A nanobody against an XRE family transcriptional regulator

How does a protein cover a patch that is both oily and charged? On this XRE family transcriptional regulator from Pseudonocardiales, leucine, tryptophan and proline side chains lie among arginines and acidic residues. Burying the nonpolar groups is generally favorable, but stripping water from a charge is costly unless something polar replaces it.

The target sequence: MSEDWAAVAKAINMRVNELGWRQRELAERSHVSQAIVRELQHHTVERRRSARTLEALSTTLGWHPQHLLAVLQNRTPPHPDEPTDDGHELWSRLDALEQRLAEITDRLEDVQTSLATVVEHVKPKR

The starting nanobody: QVQLVESGGGLVQVGGSLRLSCVVSGSYSRYSIAGWYRQAPGKRREMVADIIGDGSTSYAGSVKGRFTISRDNAKKTSYLQMNNVKPEDTGVYYCRLVGLLDYWGQGTQVTVSS

A model of the two together, with the target as the first chain:
Amino acid sequence: MSEDWAAVAKAINMRVNELGWRQRELAERSHVSQAIVRELQHHTVERRRSARTLEALSTTLGWHPQHLLAVLQNRTPPHPDEPTDDGHELWSRLDALEQRLAEITDRLEDVQTSLATVVEHVKPKR
Amino acid sequence: QVQLVESGGGLVQVGGSLRLSCVVSGSYSRYSIAGWYRQAPGKRREMVADIIGDGSTSYAGSVKGRFTISRDNAKKTSYLQMNNVKPEDTGVYYCRLVGLLDYWGQGTQVTVSS
Repeated sequence: MSEDWAAVAKAINMRVNELGWRQRELAERSHVSQAIVRELQHHTVERRRSARTLEALSTTLGWHPQHLLAVLQNRTPPHPDEPTDDGHELWSRLDALEQRLAEITDRLEDVQTSLATVVEHVKPKR
Repeated sequence: QVQLVESGGGLVQVGGSLRLSCVVSGSYSRYSIAGWYRQAPGKRREMVADIIGDGSTSYAGSVKGRFTISRDNAKKTSYLQMNNVKPEDTGVYYCRLVGLLDYWGQGTQVTVSS
């Protein structure tokens, strides 16, 4: 079984950037030492950390408590705690993904339109 | 599709109180981070308060002691109780939910009048 500490570091760094948190804030809210947070974020030392440490960071960052442990083991993170049956939640998540894809498509179309406008402005007029 | 809908905004007198609500439709996790942000005209959107999965809260210094964030996971709702409001609290208030994805509401106007 391989442990992927680089994937853990990437997940933490991406989420901290998404939240707009400084490194100190993660340590403070998770009650994990700043030294440990730095080591995990930068992957500077490959040392085992307790499951409790990964749970604290996962919960602080808005994930299921086992999220970072699953990332470490290259497994699908546990499904979020949902009150409805599995079939309904799967379809809801597919709908969310479809909406995000549509938004990306719309943004790409906007970029294409903006680029066409820029090209028109730089072309010599005949 | 996940949508966040704010309500409870409006006009409030200086020193008064107002309660904002944010209802999530669609996928929801109690582990998600629920937050409230605000933006005054000409200023950057700033964090007001958030609450993480273990129930602990954080507040901007300018609202600490006056505002309270809470959530009801059964109703998929977060709340911002605004007490002793000041003119500086005027702005558009946005709820945020950060879980697997990062979601924002459309905003609700809060106007503090003297």

Every structure and binding outcome here comes from computer prediction, and none from measurement. Residues are numbered sequentially along each chain, without an antibody numbering scheme.

At the start, the nanobody's CDR1 loop sets Ile33 against the target's Leu19, Trp21, Leu61 and Gly62. From CDR2, Asp50 and Ile52 meet the target's Arg29, while CDR3 reaches the target's Arg15, Glu18 and Pro80. Each mutant of the nanobody is compared with the reference, meaning the best design so far.

We begin with Asp102Met in CDR3, which ranks far lower than the starting design. The binder's Asp102 lies near the target's Glu18, so a neutral replacement might be expected to relieve repulsion. Yet the mutant cannot be placed reliably on the target, and the old contacts do not tell us why.

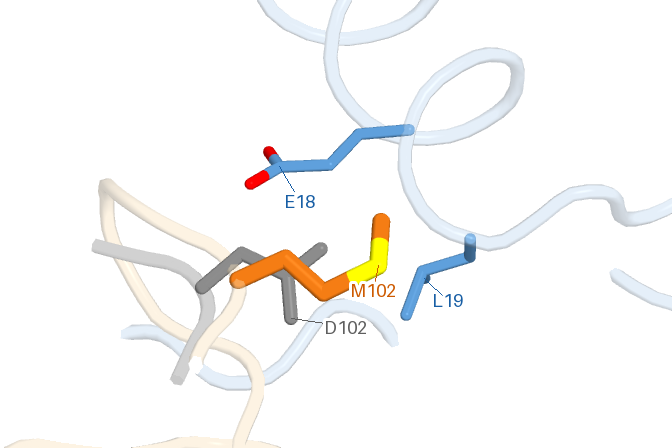
Asp102Met overlaid on the reference pose near the target's Glu18 and Leu19, with the old side chain gray, the new one orange and target residues blue. These views use one predicted model apiece and draw its polar contacts as dashes; the text follows the consensus of the predictions, so the two can differ.

Arg30Glu, Ile52Val and Leu100Phe, one in each binding loop, are together predicted to be very harmful. They reverse a charge that paired with the target's Asp81, shorten a side chain lying against its Trp21, Arg29 and Thr60, and put a ring where leucine met its Pro80. No dependable binding arrangement emerges, and we cannot separate the three effects.

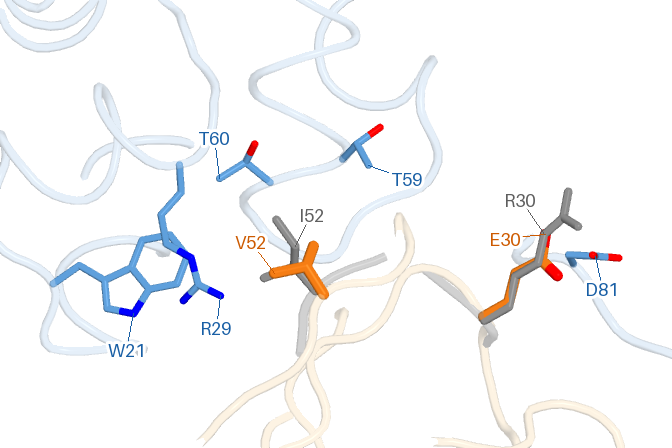
Ile52Val and Arg30Glu overlaid on the reference pose, with the target's Trp21, Arg29, Thr59, Thr60 and Asp81.

With Ile52Leu, Ser58Lys and Leu100Tyr, the modelled interface improves. In CDR2, Ser58 only grazed the target's Arg29, whereas the longer lysine lies along Arg29 and Glu25 and forms a salt bridge with that glutamate. The binder's Leu52 stays against the target's Trp21 and Arg29, Tyr100 inherits the contact with Pro80, and the binder's Ser27 gains a hydrogen bond to the target's Asp81. The new ion pair is an attractive explanation, though this mutant cannot isolate it. All three mutations go forward in the new reference.

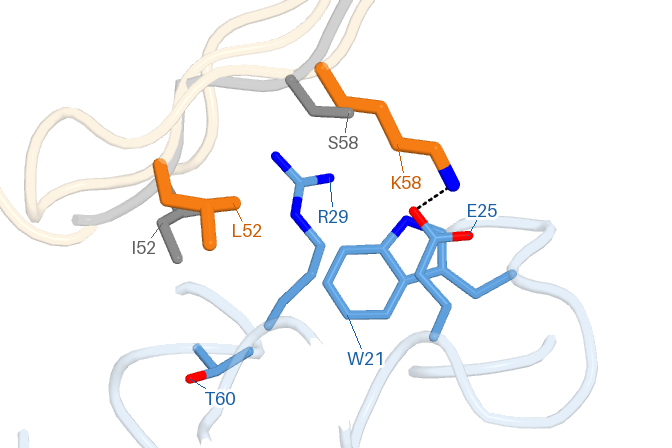
Ile52Leu and Ser58Lys beside the target's Trp21, Glu25, Arg29 and Thr60.

Leu52Thr comes out behind in the prediction. Leucine rested on the target's Trp21 and Arg29, while threonine loses the tryptophan and only brushes Arg29 and Thr60. A short, partly polar side chain probably covers this surface too poorly.

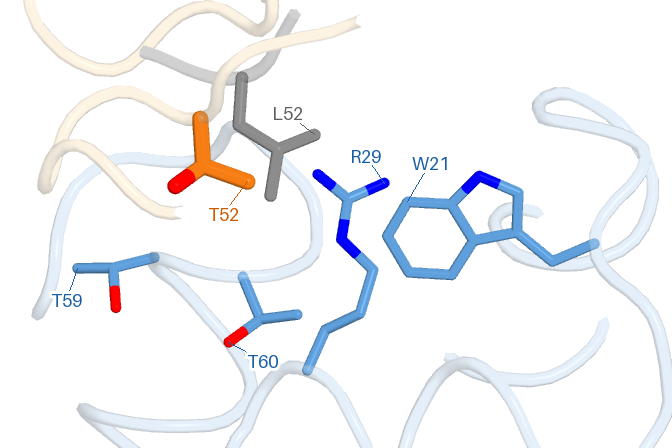
Leu52Thr with the target's Trp21, Arg29, Thr59 and Thr60.

Ser32Leu, in CDR1, is predicted to bind much worse. The serine made glancing contact with the target's Gly62, and the leucine meets its Pro80 instead. Gaining a nonpolar contact is evidently not enough. The extra bulk may disturb the loop, though the contacts leave the cause open.

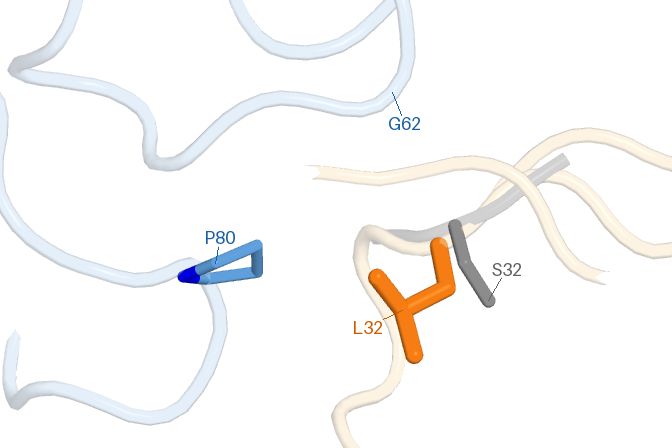
Ser32Leu with the target's Gly62 and Pro80.

Asp50Gln ranks lower. The binder's aspartate sat close to the target's Glu25, a like charge, but also formed a salt bridge with its Arg29. Glutamine gives up both and hydrogen-bonds to the target's Trp21, while the binder's Ser56 picks up a hydrogen bond to Arg29 and Lys58 slips off it. The ion pair seems to be worth more than these neutral substitutes.

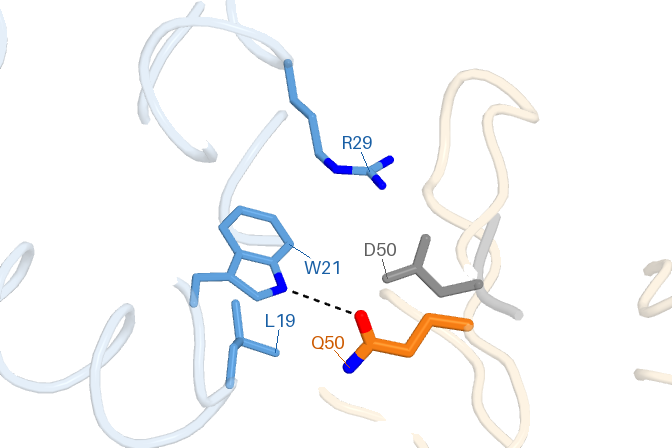
Asp50Gln with the target's Leu19, Trp21 and Arg29.

Tyr31Arg, in CDR1, is predicted to be harmless, with no clear gain either. Tyrosine lay against the target's Thr59 and Pro65. Arginine keeps Pro65, adds Pro80, and hydrogen-bonds to the backbone of the target's Pro80 and Glu82. The two sets of contacts appear to be a fair trade, and the reference keeps its tyrosine.

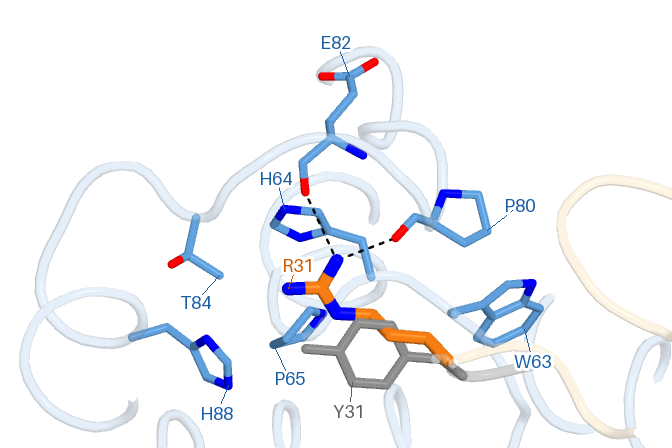
Tyr31Arg among the target's Trp63, His64, Pro65, Pro80, Glu82, Thr84 and His88.

With Asp102His, the modelled interface deteriorates sharply. The aspartate touched the target's Glu18, but histidine finds no lasting partner, and the nanobody settles differently, losing the hydrogen bond from its Ser27 to the target's Asp81. Two different replacements have now fared badly, so Asp102 may help to hold CDR3 in shape despite its acidic neighbor.

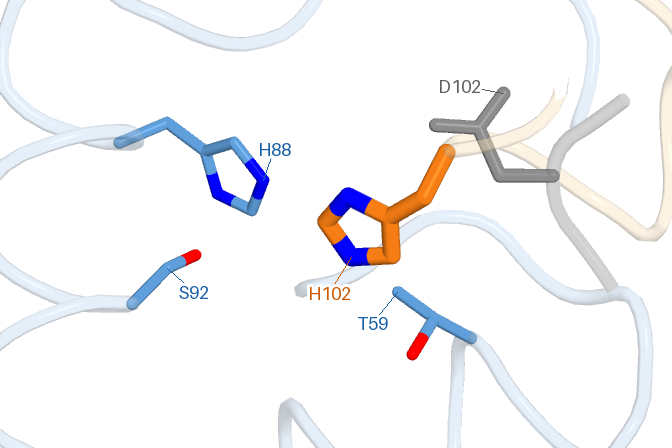
Asp102His with the reference binder overlaid on the mutant's pose, showing the target's Thr59, His88 and Ser92.

Ser29Phe, Val98Asp and Tyr100Trp together come out behind in the prediction. The binder's Phe29 loses serine's contact with the target's Pro80. In CDR3, Asp98 forms a salt bridge with the target's Arg15 but abandons valine's nonpolar contact with Leu19, and Trp100 spreads from Pro80 onto Pro78 and His79. The binder's Ile33 also loses the target's Leu61. The losses apparently outweigh the gains, though no single mutation can be blamed.

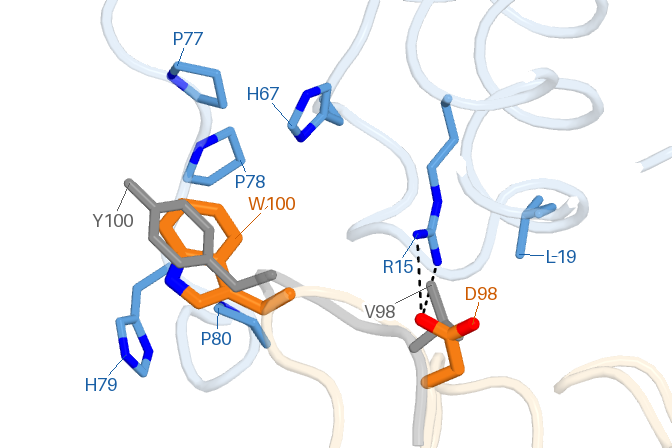
Tyr100Trp and Val98Asp with the target's Arg15, Leu19, His67 and Pro77 through Pro80.

The combination of Ser29Gly, Leu52Phe and Asp102Tyr ranks far lower. It removes a side chain that met the target's Pro80, enlarges the one against its Trp21 and Arg29, and replaces the acid beside its Glu18. The mutant has no trustworthy placement to inspect. Losing the binder's Asp102 could be enough, judging by the single mutants, so we learn little about the other two changes.

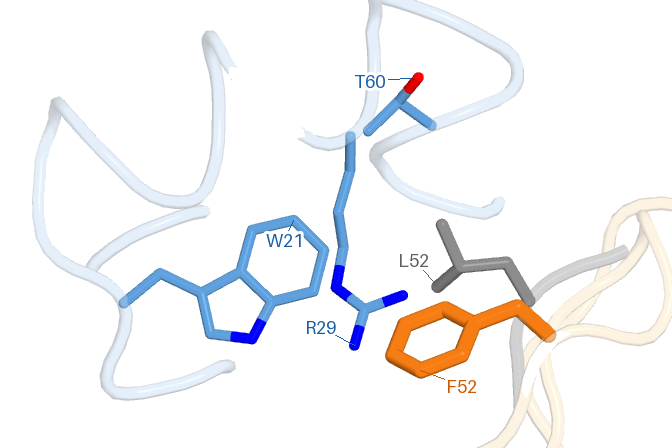
Leu52Phe with the target's Trp21, Arg29 and Thr60.

Leu52Ile, which restores the starting residue, ranks about level with the reference. Like leucine, isoleucine rests against the target's Trp21 and Arg29, and it also reaches Thr60. Either isomer seems to supply enough hydrocarbon, which suggests that the earlier gain came from the binder's Lys58, Tyr100 or both. Leucine stays.

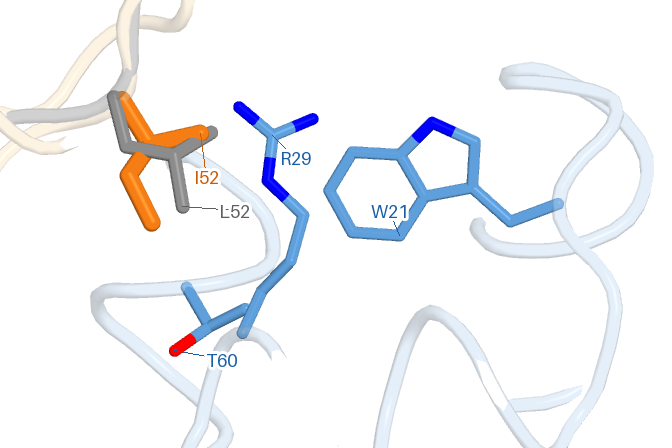
Leu52Ile with the reference binder overlaid on the mutant's pose, beside the target's Trp21, Arg29 and Thr60.

Ser27Asn, Leu52Glu and Tyr100Leu are jointly predicted to bind much worse. In the reference, these positions provide a hydrogen bond to the target's Asp81, nonpolar cover for its Trp21 and a ring against its Pro80. The mutant's position on the target is too uncertain to read. Putting a charge against the tryptophan may be costly, but that change is not tested alone.

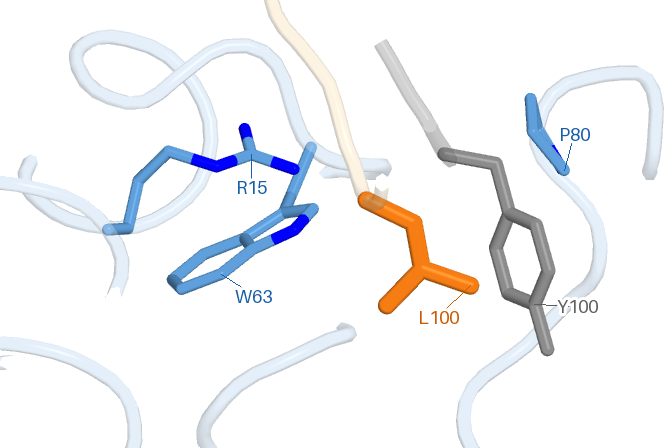
Tyr100Leu overlaid on the reference pose, with the target's Arg15, Trp63 and Pro80.

Lys58His is predicted to be harmful. Histidine still touches the target's Arg29 and even hydrogen-bonds to it, but lysine's salt bridge with Glu25 is gone, and the binder's Leu52 leaves the target's Trp21. Histidine is shorter and mostly uncharged at neutral pH, so this result supports the idea that reach and positive charge matter here.

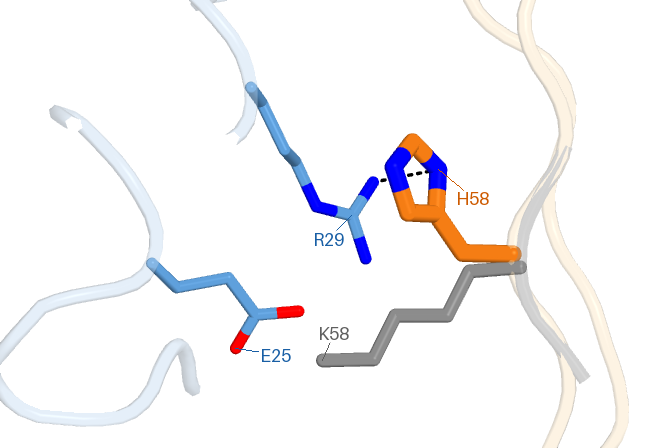
Lys58His with the target's Glu25 and Arg29.

Tyr28Pro, in CDR1, falls far behind in the prediction. The tyrosine hardly reached the target's Asp81, and proline makes no consistent contact, but the neighboring Ser27 loses its hydrogen bond to Asp81. Proline restricts the backbone and lacks an amide hydrogen, so the cost plausibly lies in the shape of the loop.

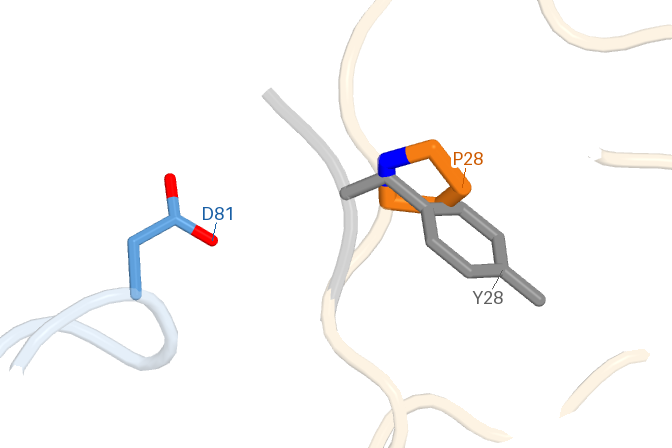
Tyr28Pro with the target's Asp81.

Ile33Phe makes the modelled interface deteriorate severely. The binder's isoleucine nestles among the target's Leu19, Trp21, Leu61 and Gly62, and with phenylalanine no credible complex is found. Both residues are hydrophobic, so the likely problem is shape: a broad, rigid ring may not fit where the branched chain does.

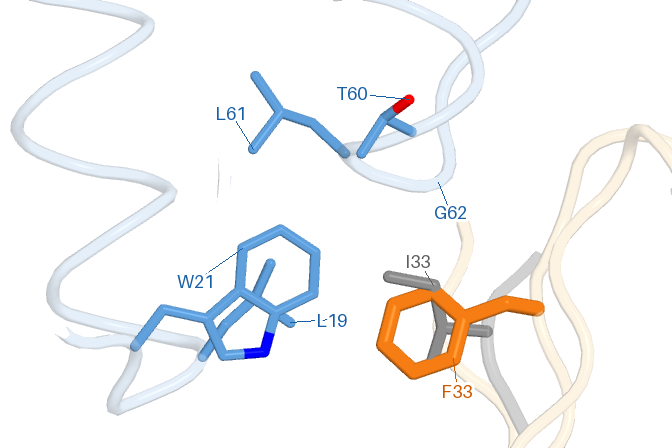
Ile33Phe among the target's Leu19, Trp21, Thr60, Leu61 and Gly62.

Ser29Asp, in CDR1, is predicted to be helpful. Aspartate touches the target's Pro80, as serine did. The binder's Tyr31 exchanges the target's Thr59 for Trp63, His64 and Pro80, while its Ser27 lets go of Asp81. Since Tyr31 also reaches Trp63 and His64 in some lower-ranking mutants, the contacts do not fully explain the gain. Asp29 is carried forward into the new reference.

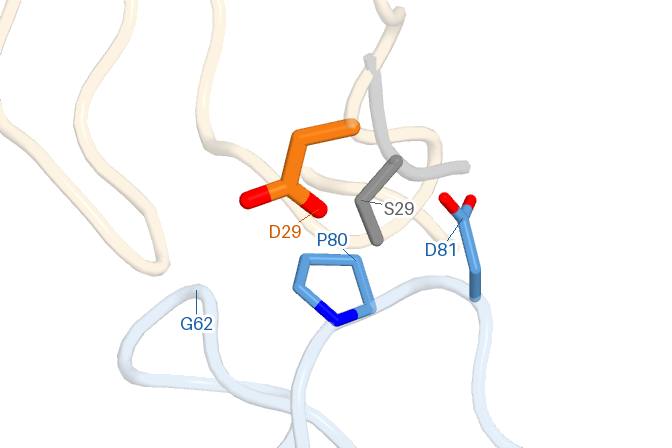
Ser29Asp with the target's Gly62, Pro80 and Asp81.

Leu52Val, Arg96Gly and Tyr100Leu together rank far lower. Valine only skims the target's Trp21, Arg29 and Thr60, which leucine covered. In CDR3, glycine loses arginine's hydrogen bond to the backbone of the target's Glu18, and Leu100 keeps Pro80 but gives up His79. The nanobody changes position, and its Val98 leaves the target's Arg15 and Leu19. Shrinking all three side chains probably removes too much support, though their shares are unknown.

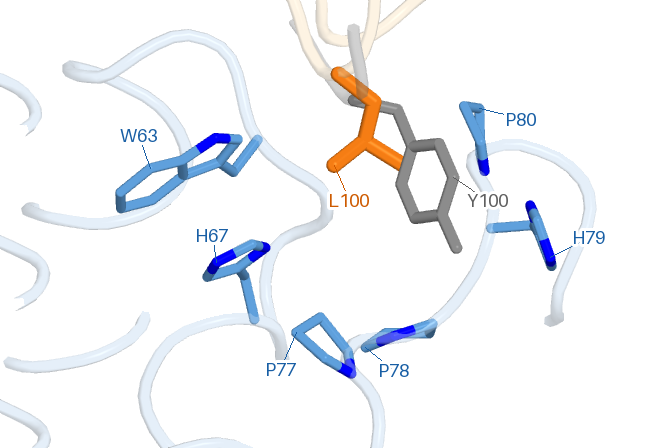
Tyr100Leu with the target's Trp63, His67 and Pro77 through Pro80.

Tyr28Ile, Asp29Glu and Gly99Asn are together predicted to bind far worse. The first two alter CDR1 beside the target's Asp81 and Pro80, and the third adds a side chain where the binder's backbone hydrogen-bonds to the target's Arg15. Glycine may allow a backbone shape or a close approach that asparagine does not, but with no reliable complex and three simultaneous changes, that remains a guess.

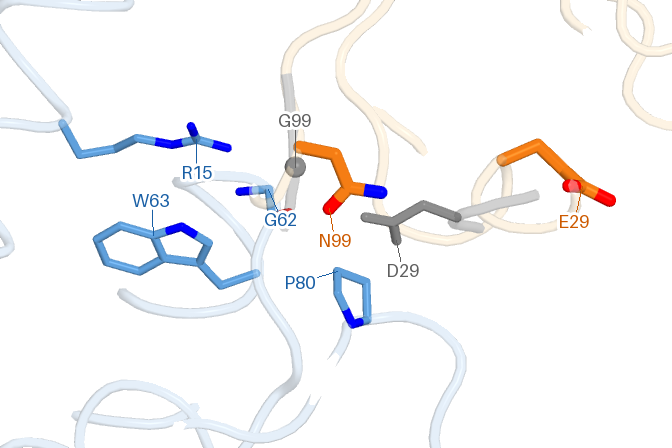
Gly99Asn and Asp29Glu with the target's Arg15, Gly62, Trp63 and Pro80.

The best design overall carries Ser29Asp, Ile52Leu, Ser58Lys and Leu100Tyr. It ranks far higher than the starting nanobody, and its interface is predicted with confidence.

Its sequence: QVQLVESGGGLVQVGGSLRLSCVVSGSYDRYSIAGWYRQAPGKRREMVADILGDGSTKYAGSVKGRFTISRDNAKKTSYLQMNNVKPEDTGVYYCRLVGYLDYWGQGTQVTVSS

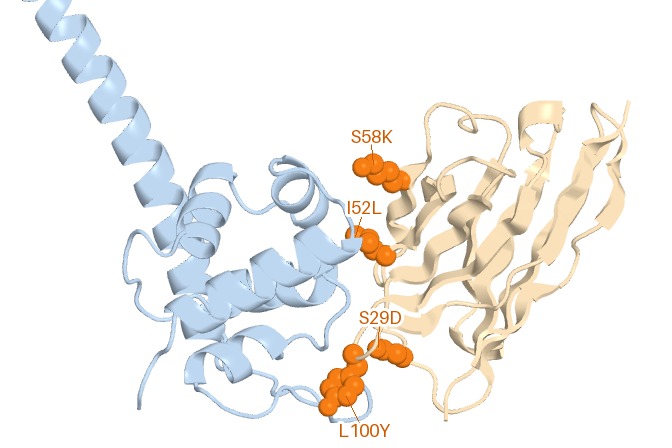
The whole final complex, with the target pale blue, the nanobody pale orange and side chains that differ from the start as orange spheres.

So what does this target want? On its nonpolar patch around Leu19, Trp21 and Leu61, the predictions favor medium-sized aliphatic side chains: isoleucine at binder position 33, and leucine or isoleucine at 52. Beside that patch they favor complementary charges, with the binder's Asp50 facing the target's Arg29 and its Lys58 reaching Glu25.

Along the target's loop from Trp63 to Pro65 and at its Pro80, the favored CDR1 has aspartate at 29 and tyrosine at 31, where arginine does about as well. In CDR3, Tyr100 lies against the target's His79 and Pro80, while Arg96, Val98 and Gly99 engage its Arg15, Glu18 and Leu19. These four binder residues were changed only in combinations, so their individual importance is less certain.

The predictions disfavor phenylalanine at binder position 33, threonine at 52, leucine at 32, proline at 28, and the loss of either salt bridge from CDR2. They also favor leaving the binder's Asp102 in place, even though it starts out beside a like charge on the target.